Q: What is the target, and where does the binder sit on it?

A: It is a toxin from Alphaproteobacteria. The binder, a nanobody, covers a mostly helical patch and a neighbouring strand.

Q: Here is the target: MTKLLRFTPAARADLAGIWNYTARHWDTQQADRYLEEVHGVCLALATGEMVSRPVDLRPGTRKARSGSHMVYVREGADTLDVIRILHQRQDVERHL

And here is the starting nanobody: QLQLVESGGGLVQAGGSMRLSCAASGSVSKYMMGWHRQAPGKQRELVAAILSRFLFYDDSVKGRFTISRDNTKNTVYLQMNSLKVEDTAVYYCAREDDSVRGTKTYWGQGTQVTVSS

Structure prediction before any mutation:
Amino acid sequence: MTKLLRFTPAARADLAGIWNYTARHWDTQQADRYLEEVHGVCLALATGEMVSRPVDLRPGTRKARSGSHMVYVREGADTLDVIRILHQRQDVERHL
Amino acid sequence: QLQLVESGGGLVQAGGSMRLSCAASGSVSKYMMGWHRQAPGKQRELVAAILSRFLFYDDSVKGRFTISRDNTKNTVYLQMNSLKVEDTAVYYCAREDDSVRGTKTYWGQGTQVTVSS
């Protein structure tokens, strides 16, 4: 059963930042490939193909890794809401 | 200084179609470009966005609205089909520029869309 994949405004901004950073430091083709991988993780979570893990001290929030980033989601019965997409070394407390 | 100029708004009956255009004075190809709307007394909300080949839509407009762009003309479009009275709003074009400390958003002046029943 595939959940409806949704992105919060903050998650969309995270995607744009990741794309722009990657495109600036490498090129647009690598930026597209990286975002395809991130989006693929989001889809895999929505289909149940990939299993998320809980986030300590954040009930209802779950996470999964994509490359150098961690995808944070809220899983409902029929929806998968991507809340944030943060670099692994970012301060989770400040951004969640 | 980046300028965004929306056009194509107006009055349309429910069930009708309308296409909005956003002419940018700079590149649209390397940025998150979006359409937002603001109804009277409400907060501005995202309607649709495009980044490279990735498209994002608010749930209320999925299947009815299509965002697209023409990179050679630095123009972003919003095709709106099956319009509803609740789509009535001022529609704003936006470009989001990444920076070291976050995202800066550039806004157009807006174009009014009015859907009558």

What holds them together?

A: All structures and binding effects here are computed predictions, not measurements. Numbering is sequential along each chain, with no antibody scheme. The binder's CDR2 supplies most contacts: Leu51 lies against target Ala16 and Trp19, Phe54 against target Leu35 and Glu36, and Phe56 against target Phe7, Arg12 and Leu15. Binder Ser52 hydrogen-bonds to target Asp32, while binder Arg53 forms salt bridges with target Asp32 and Glu36. Each design is built on, and compared with, the best so far, the incumbent.

Q: How does changing binder Glu96 to Val affect affinity?

A: It probably lowers it sharply. Glu96, in CDR3, only grazes target Ala13, yet the variant has no reliable pose. The contacts do not explain the loss.

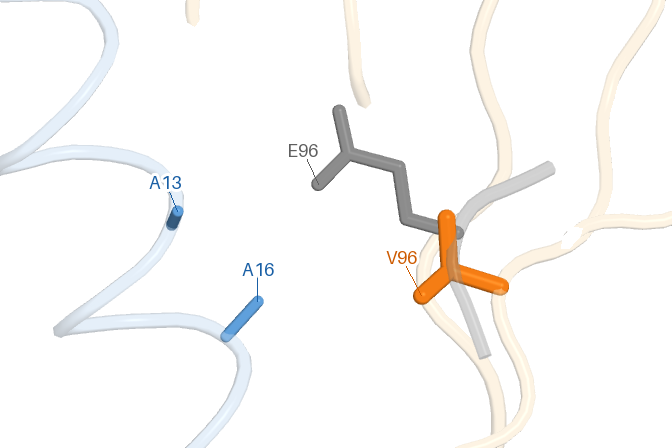
Glu96 to Val near target Ala13 and Ala16, with the old side chain gray, the new one orange and target residues blue. Here and below, any dashes link polar atoms that lie close in one sampled model; only those that persist from model to model count as bonds in the text.

Q: Are Leu51 to Gly and Phe56 to Lys tolerated?

A: No, predicted affinity falls steeply, with no dependable pose. Glycine removes the side chain covering target Ala16 and Trp19, and lysine brings positive charge toward target Arg12 in place of a ring. Either could be responsible.

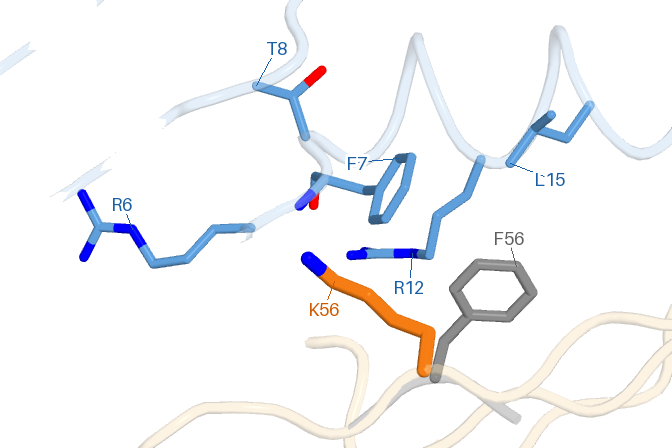
Phe56 to Lys, overlaid on the earlier pose, by target Phe7, Arg12 and Leu15.

Q: What does Ser52 to Lys do to binding?

A: It is predicted to weaken it. Serine sits against target Trp19 while bonding to Asp32. Lysine could in principle pair with that aspartate, but no clear pose emerges, so it may be too long.

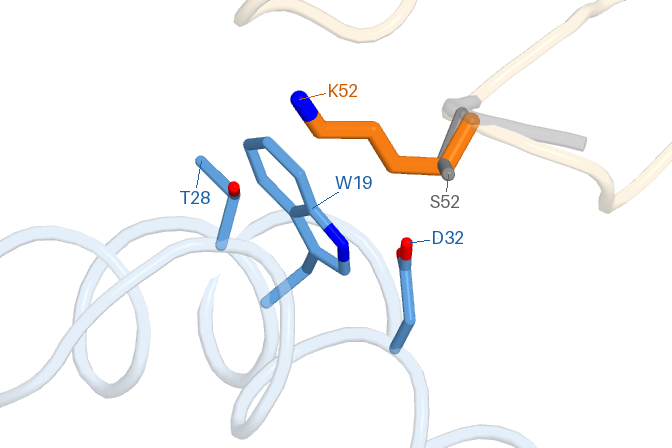
Ser52 to Lys, overlaid on the earlier pose, by target Trp19 and Asp32.

Q: How do Arg53 to Tyr and Glu96 to Ile change affinity?

A: They probably lower it. Tyrosine cannot keep the salt bridges to target Asp32 and Glu36, and the pose becomes uncertain. However, replacing Glu96 alone is already costly, so the arginine need not be the cause.

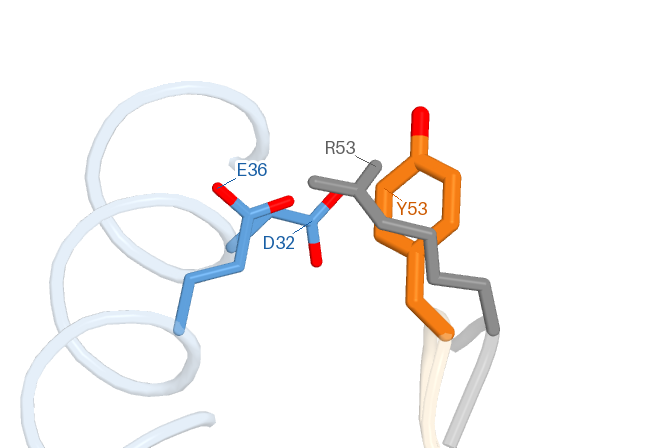
Arg53 to Tyr, overlaid on the earlier pose, by target Asp32 and Glu36.

Q: Does the binder tolerate Ser52 to Tyr, Phe54 to Arg and Thr103 to Ile?

A: No, much of the predicted affinity is lost, and its placement is unresolved. Tyrosine may crowd target Trp19, and arginine puts a charge by target Leu35. Thr103, in CDR3, only brushes target Ala13, but its share cannot be separated.

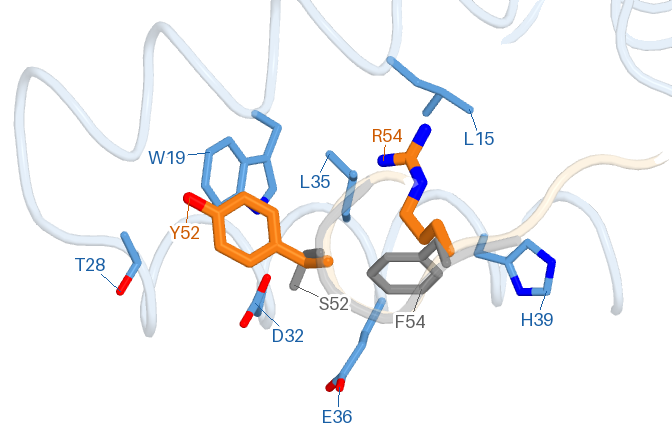
Phe54 to Arg and Ser52 to Tyr, overlaid on the earlier pose, by target Trp19 and Leu35.

Q: What do Ser52 to Asp, Phe56 to Thr and Thr103 to Ser do?

A: They greatly weaken modelled binding, leaving no trustworthy pose. Aspartate may repel target Asp32, and threonine is probably too small to span target Phe7, Arg12 and Leu15.

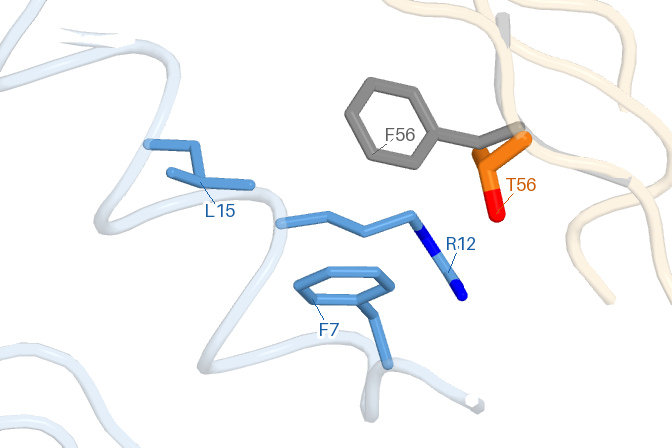
Phe56 to Thr, overlaid on the earlier pose, by target Phe7, Arg12 and Leu15.

Q: How does Leu51 to Ile change affinity?

A: It probably lowers it a great deal. Leucine fits against target Ala16 and Trp19, whereas the isoleucine design finds no settled position. The two are equal in size but branch differently, which suggests that shape matters here beyond hydrophobicity.

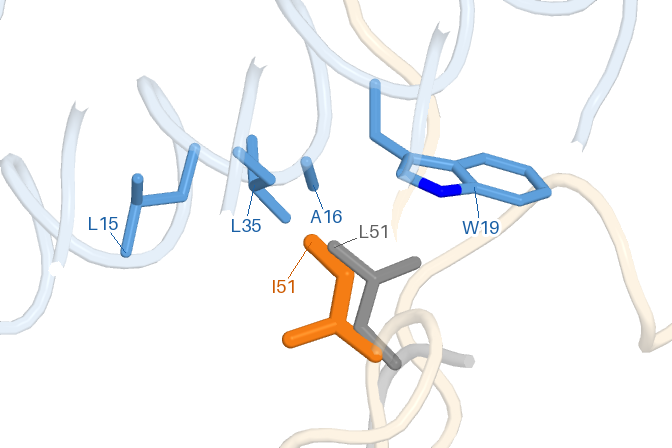
Leu51 to Ile among target Leu15, Ala16, Trp19 and Leu35.

Q: Are Met32 to Asp and Phe56 to Asp tolerated?

A: No, computed affinity drops heavily and the pose is unclear. Met32, in CDR1, touches target Arg12 and Ala16. An acid might suit that arginine, but losing the ring against target Phe7 and Leu15 plausibly outweighs any benefit.

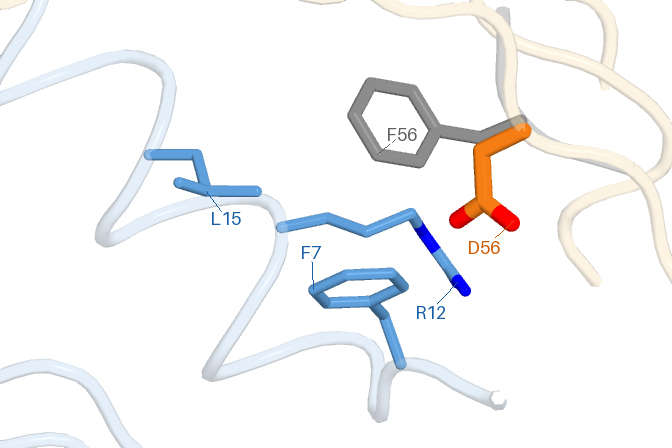
Phe56 to Asp, overlaid on the earlier pose, by target Phe7, Arg12 and Leu15.

Q: What do Ser29 to Tyr and Asp98 to Tyr do to binding?

A: They strengthen predicted binding, and this design becomes the incumbent. In CDR1, Ser29 hardly reaches target Trp19, while tyrosine rests on both Trp19 and Thr28. In CDR3, position 98 moves from target Asn20 to Gly17. Binder Lys62 also gains contact with target Leu4 and a hydrogen bond to the Leu5 backbone. The larger rings may bury more surface, though neither mutation is isolated.

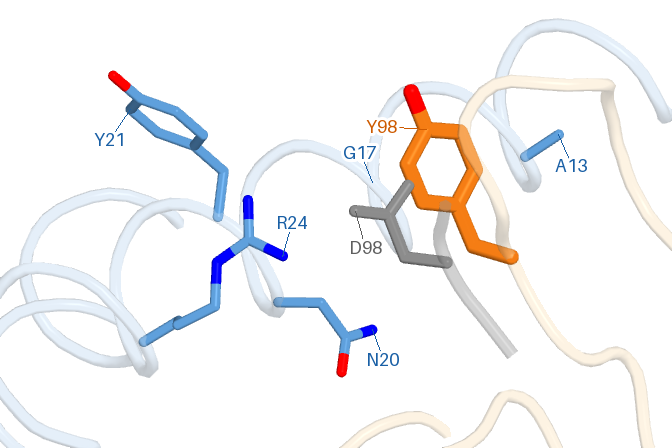
Asp98 to Tyr near target Gly17 and Asn20.

Q: How do Phe54 to Asn, Tyr98 to Leu and Thr103 to Met change affinity?

A: They probably lower it severely, and no firm pose remains. The incumbent's Phe54 lies on target Leu35, Glu36 and His39, which a small polar asparagine may cover poorly. The CDR3 mutations could also contribute.

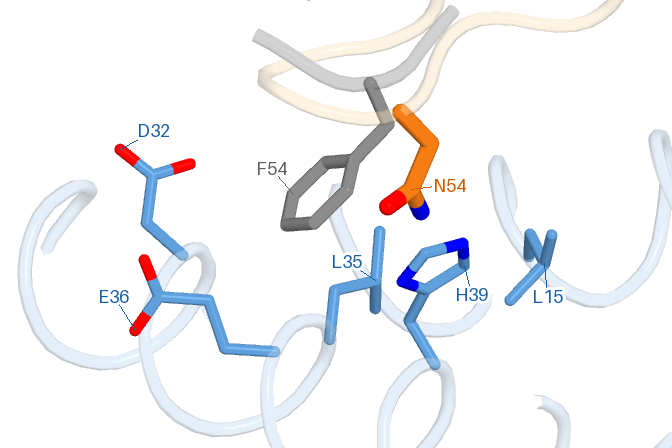
Phe54 to Asn, overlaid on the earlier pose, by target Leu35, Glu36 and His39.

Q: Are Lys30 to Ile, Ser52 to Tyr and Tyr98 to Leu tolerated?

A: No, a large loss is expected, with an unreliable pose. Lys30, in CDR1, leans on target Trp19, as does Ser52, and Tyr98 touches target Gly17. Bulk at 52 is again a suspect, though only one of three.

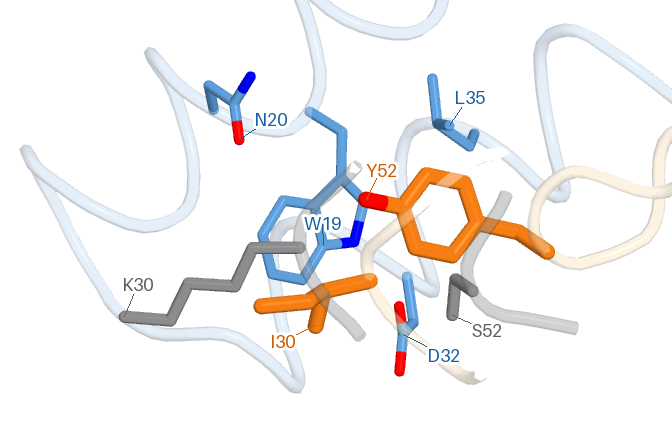
Ser52 to Tyr and Lys30 to Ile near target Trp19, Asn20 and Asp32.

Q: What do Lys30 to Asp, Met32 to Glu and Arg53 to Val do?

A: They strengthen modelled binding, and all three carry forward. Binder Glu32 turns a packing contact with target Arg12 into a salt bridge. Val53 gives up the arginine's salt bridges and rests on target Glu36 and His39, while Asp30 only skims the target. Binder Tyr29 gains a hydrogen bond to target Asp32, and binder Leu51 reaches target Leu35. The new charge pair may drive the gain, but the mutations come together.

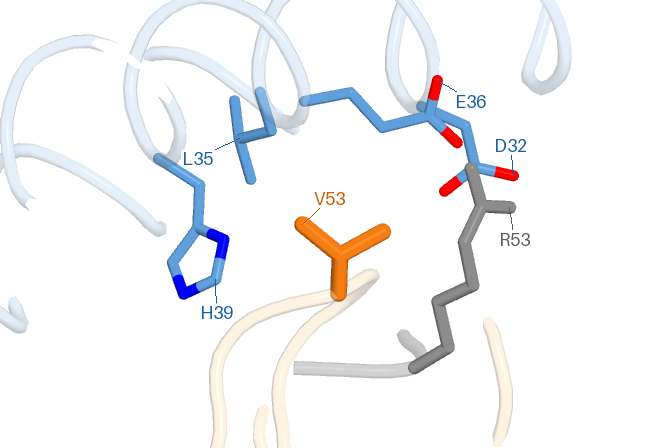
Arg53 to Val near target Asp32, Glu36 and His39.

Q: How do Val53 to Asn and Tyr98 to Ile change affinity?

A: They probably lower it drastically, leaving the pose in doubt. The incumbent's Tyr98 now lies over target Ala13 and Ala16, small residues that may suit a flat ring better than a branched chain. Asparagine may also pack less well than valine by target Glu36 and His39.

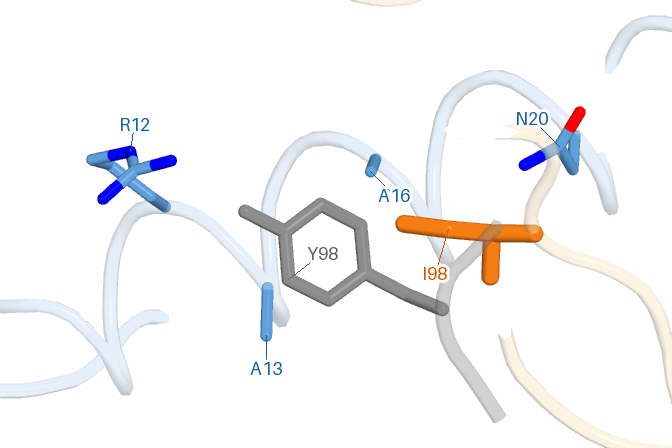
Tyr98 to Ile near target Ala13 and Ala16.

Q: Is Phe54 to Ile tolerated?

A: Yes, predicted affinity even improves, making this the incumbent. Isoleucine keeps the ring's contacts with target Leu15, Leu35 and His39 but drops Phe7 and Val38. Nearby, binder Ser52 gains a hydrogen bond to target Trp19. A more compact hydrophobic side chain may let the loop seat better.

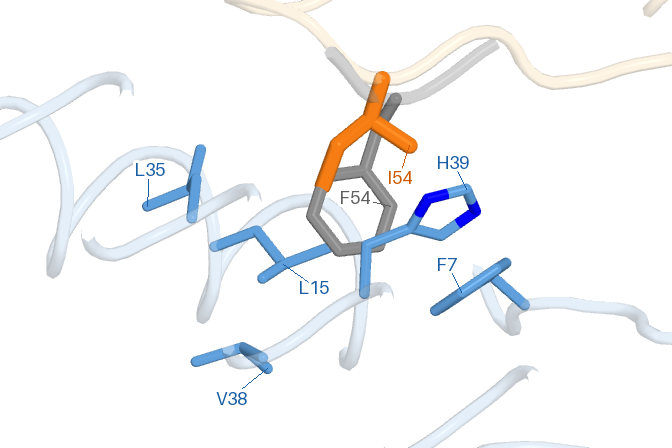
Phe54 to Ile among target Leu15, Leu35 and His39.

Q: What do Ile54 to Leu and Tyr98 to Asp do to binding?

A: Nothing notable; predicted binding holds steady and the incumbent stays. Leucine retains target Leu35 and His39 but loses Leu15. Aspartate trades packing on target Ala13 and Ala16 for a hydrogen bond to the Gly17 backbone. Both mutations may be mild, or they may offset each other.

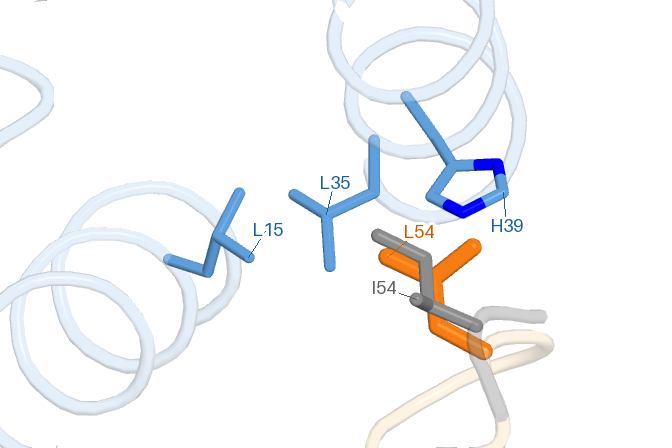
Ile54 to Leu among target Leu15, Leu35 and His39.

Q: How does Ser52 to Leu change affinity?

A: It probably lowers it sharply. Leucine touches target Trp19 and Leu35 but cannot make serine's hydrogen bonds to Trp19 and Asp32. Binder Leu51 also slips off target Ala16 and Leu35, suggesting that the added bulk disturbs its neighbour.

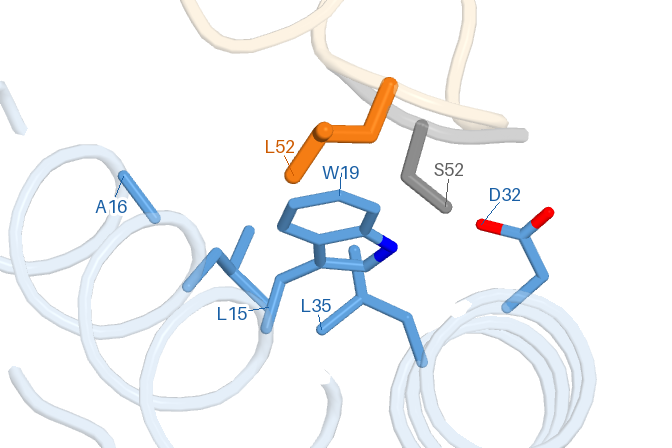
Ser52 to Leu near target Trp19, Asp32 and Leu35.

Q: Are Tyr29 to Ser and Tyr98 to Asp tolerated?

A: No, computed affinity falls far. Ser29 loses the contacts with target Trp19, Thr28 and Asp32, and binder Asp30 and Ser52 also part from Trp19. Asp98 does gain a salt bridge to target Arg24. Since Asp98 is tolerated alongside Leu54, losing Tyr29 is the likelier cause.

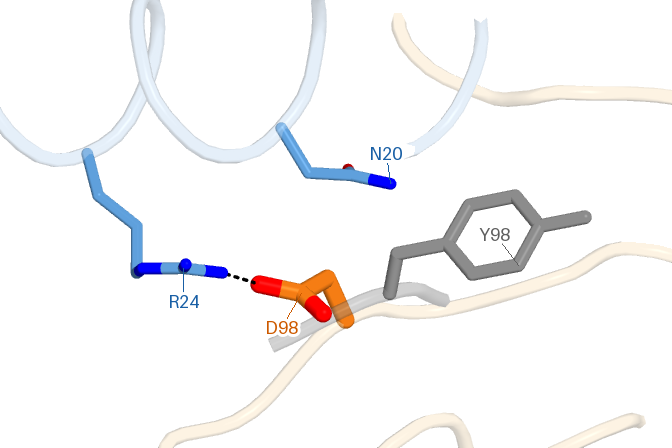
Tyr98 to Asp by target Asn20 and Arg24, with the earlier binder overlaid on the new pose.

Q: What does Tyr98 to Phe do to binding?

A: It is expected to weaken it. The ring still covers target Ala13 and Ala16, but binder Ser52 loses its hydrogen bond to target Trp19. The local contacts do not show why the hydroxyl matters.

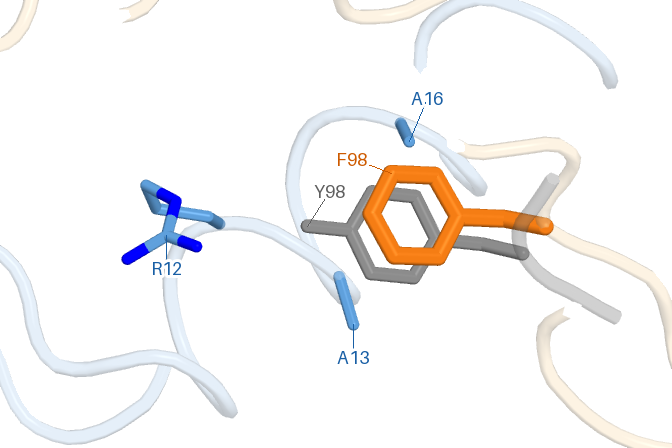
Tyr98 to Phe near target Arg12, Ala13 and Ala16.

Q: Which design is best overall?

A: The one combining Ser29 to Tyr, Lys30 to Asp, Met32 to Glu, Arg53 to Val, Phe54 to Ile and Asp98 to Tyr. It is predicted to bind far better than the start, with a confidently modelled interface.

Its sequence is: QLQLVESGGGLVQAGGSMRLSCAASGSVYDYEMGWHRQAPGKQRELVAAILSVILFYDDSVKGRFTISRDNTKNTVYLQMNSLKVEDTAVYYCAREDYSVRGTKTYWGQGTQVTVSS

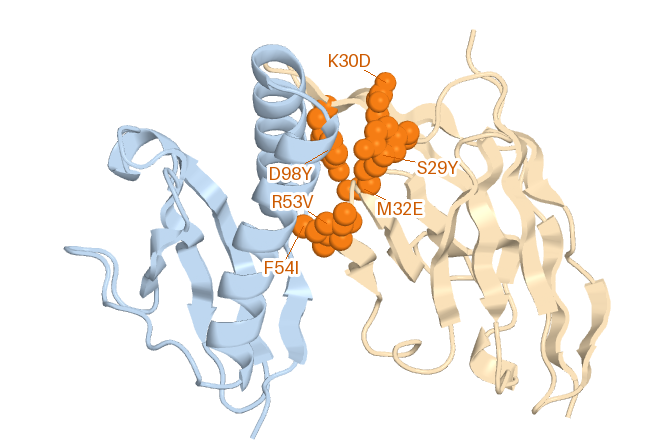
The final complex, with the target pale blue, the binder pale orange and side chains that differ from the start as orange spheres.

Q: What does this target want from a binder?

A: The predictions favor a well-fitted hydrophobic CDR2: Leu51 on target Leu15, Ala16 and Leu35, a compact Ile54 on target Leu15, Leu35 and His39, and Phe56 over target Phe7, Arg12 and Leu15. Among these, a small Ser52 hydrogen-bonds to target Trp19 and Asp32.

Around that core, they favor Tyr29 against target Trp19, Glu32 opposite target Arg12, and Tyr98 over target Ala13 and Ala16. Valine serves at 53 without salt bridges, and framework Asp59 and Lys62 hold the target's strand. Several of these preferences rest on combined mutations.

They argue against bulk or charge at binder position 52, isoleucine at 51, phenylalanine at 98 and branched hydrophobic residues in place of Glu96. Polar or charged side chains at 54 and 56 also look best avoided, though they appear only alongside other mutations.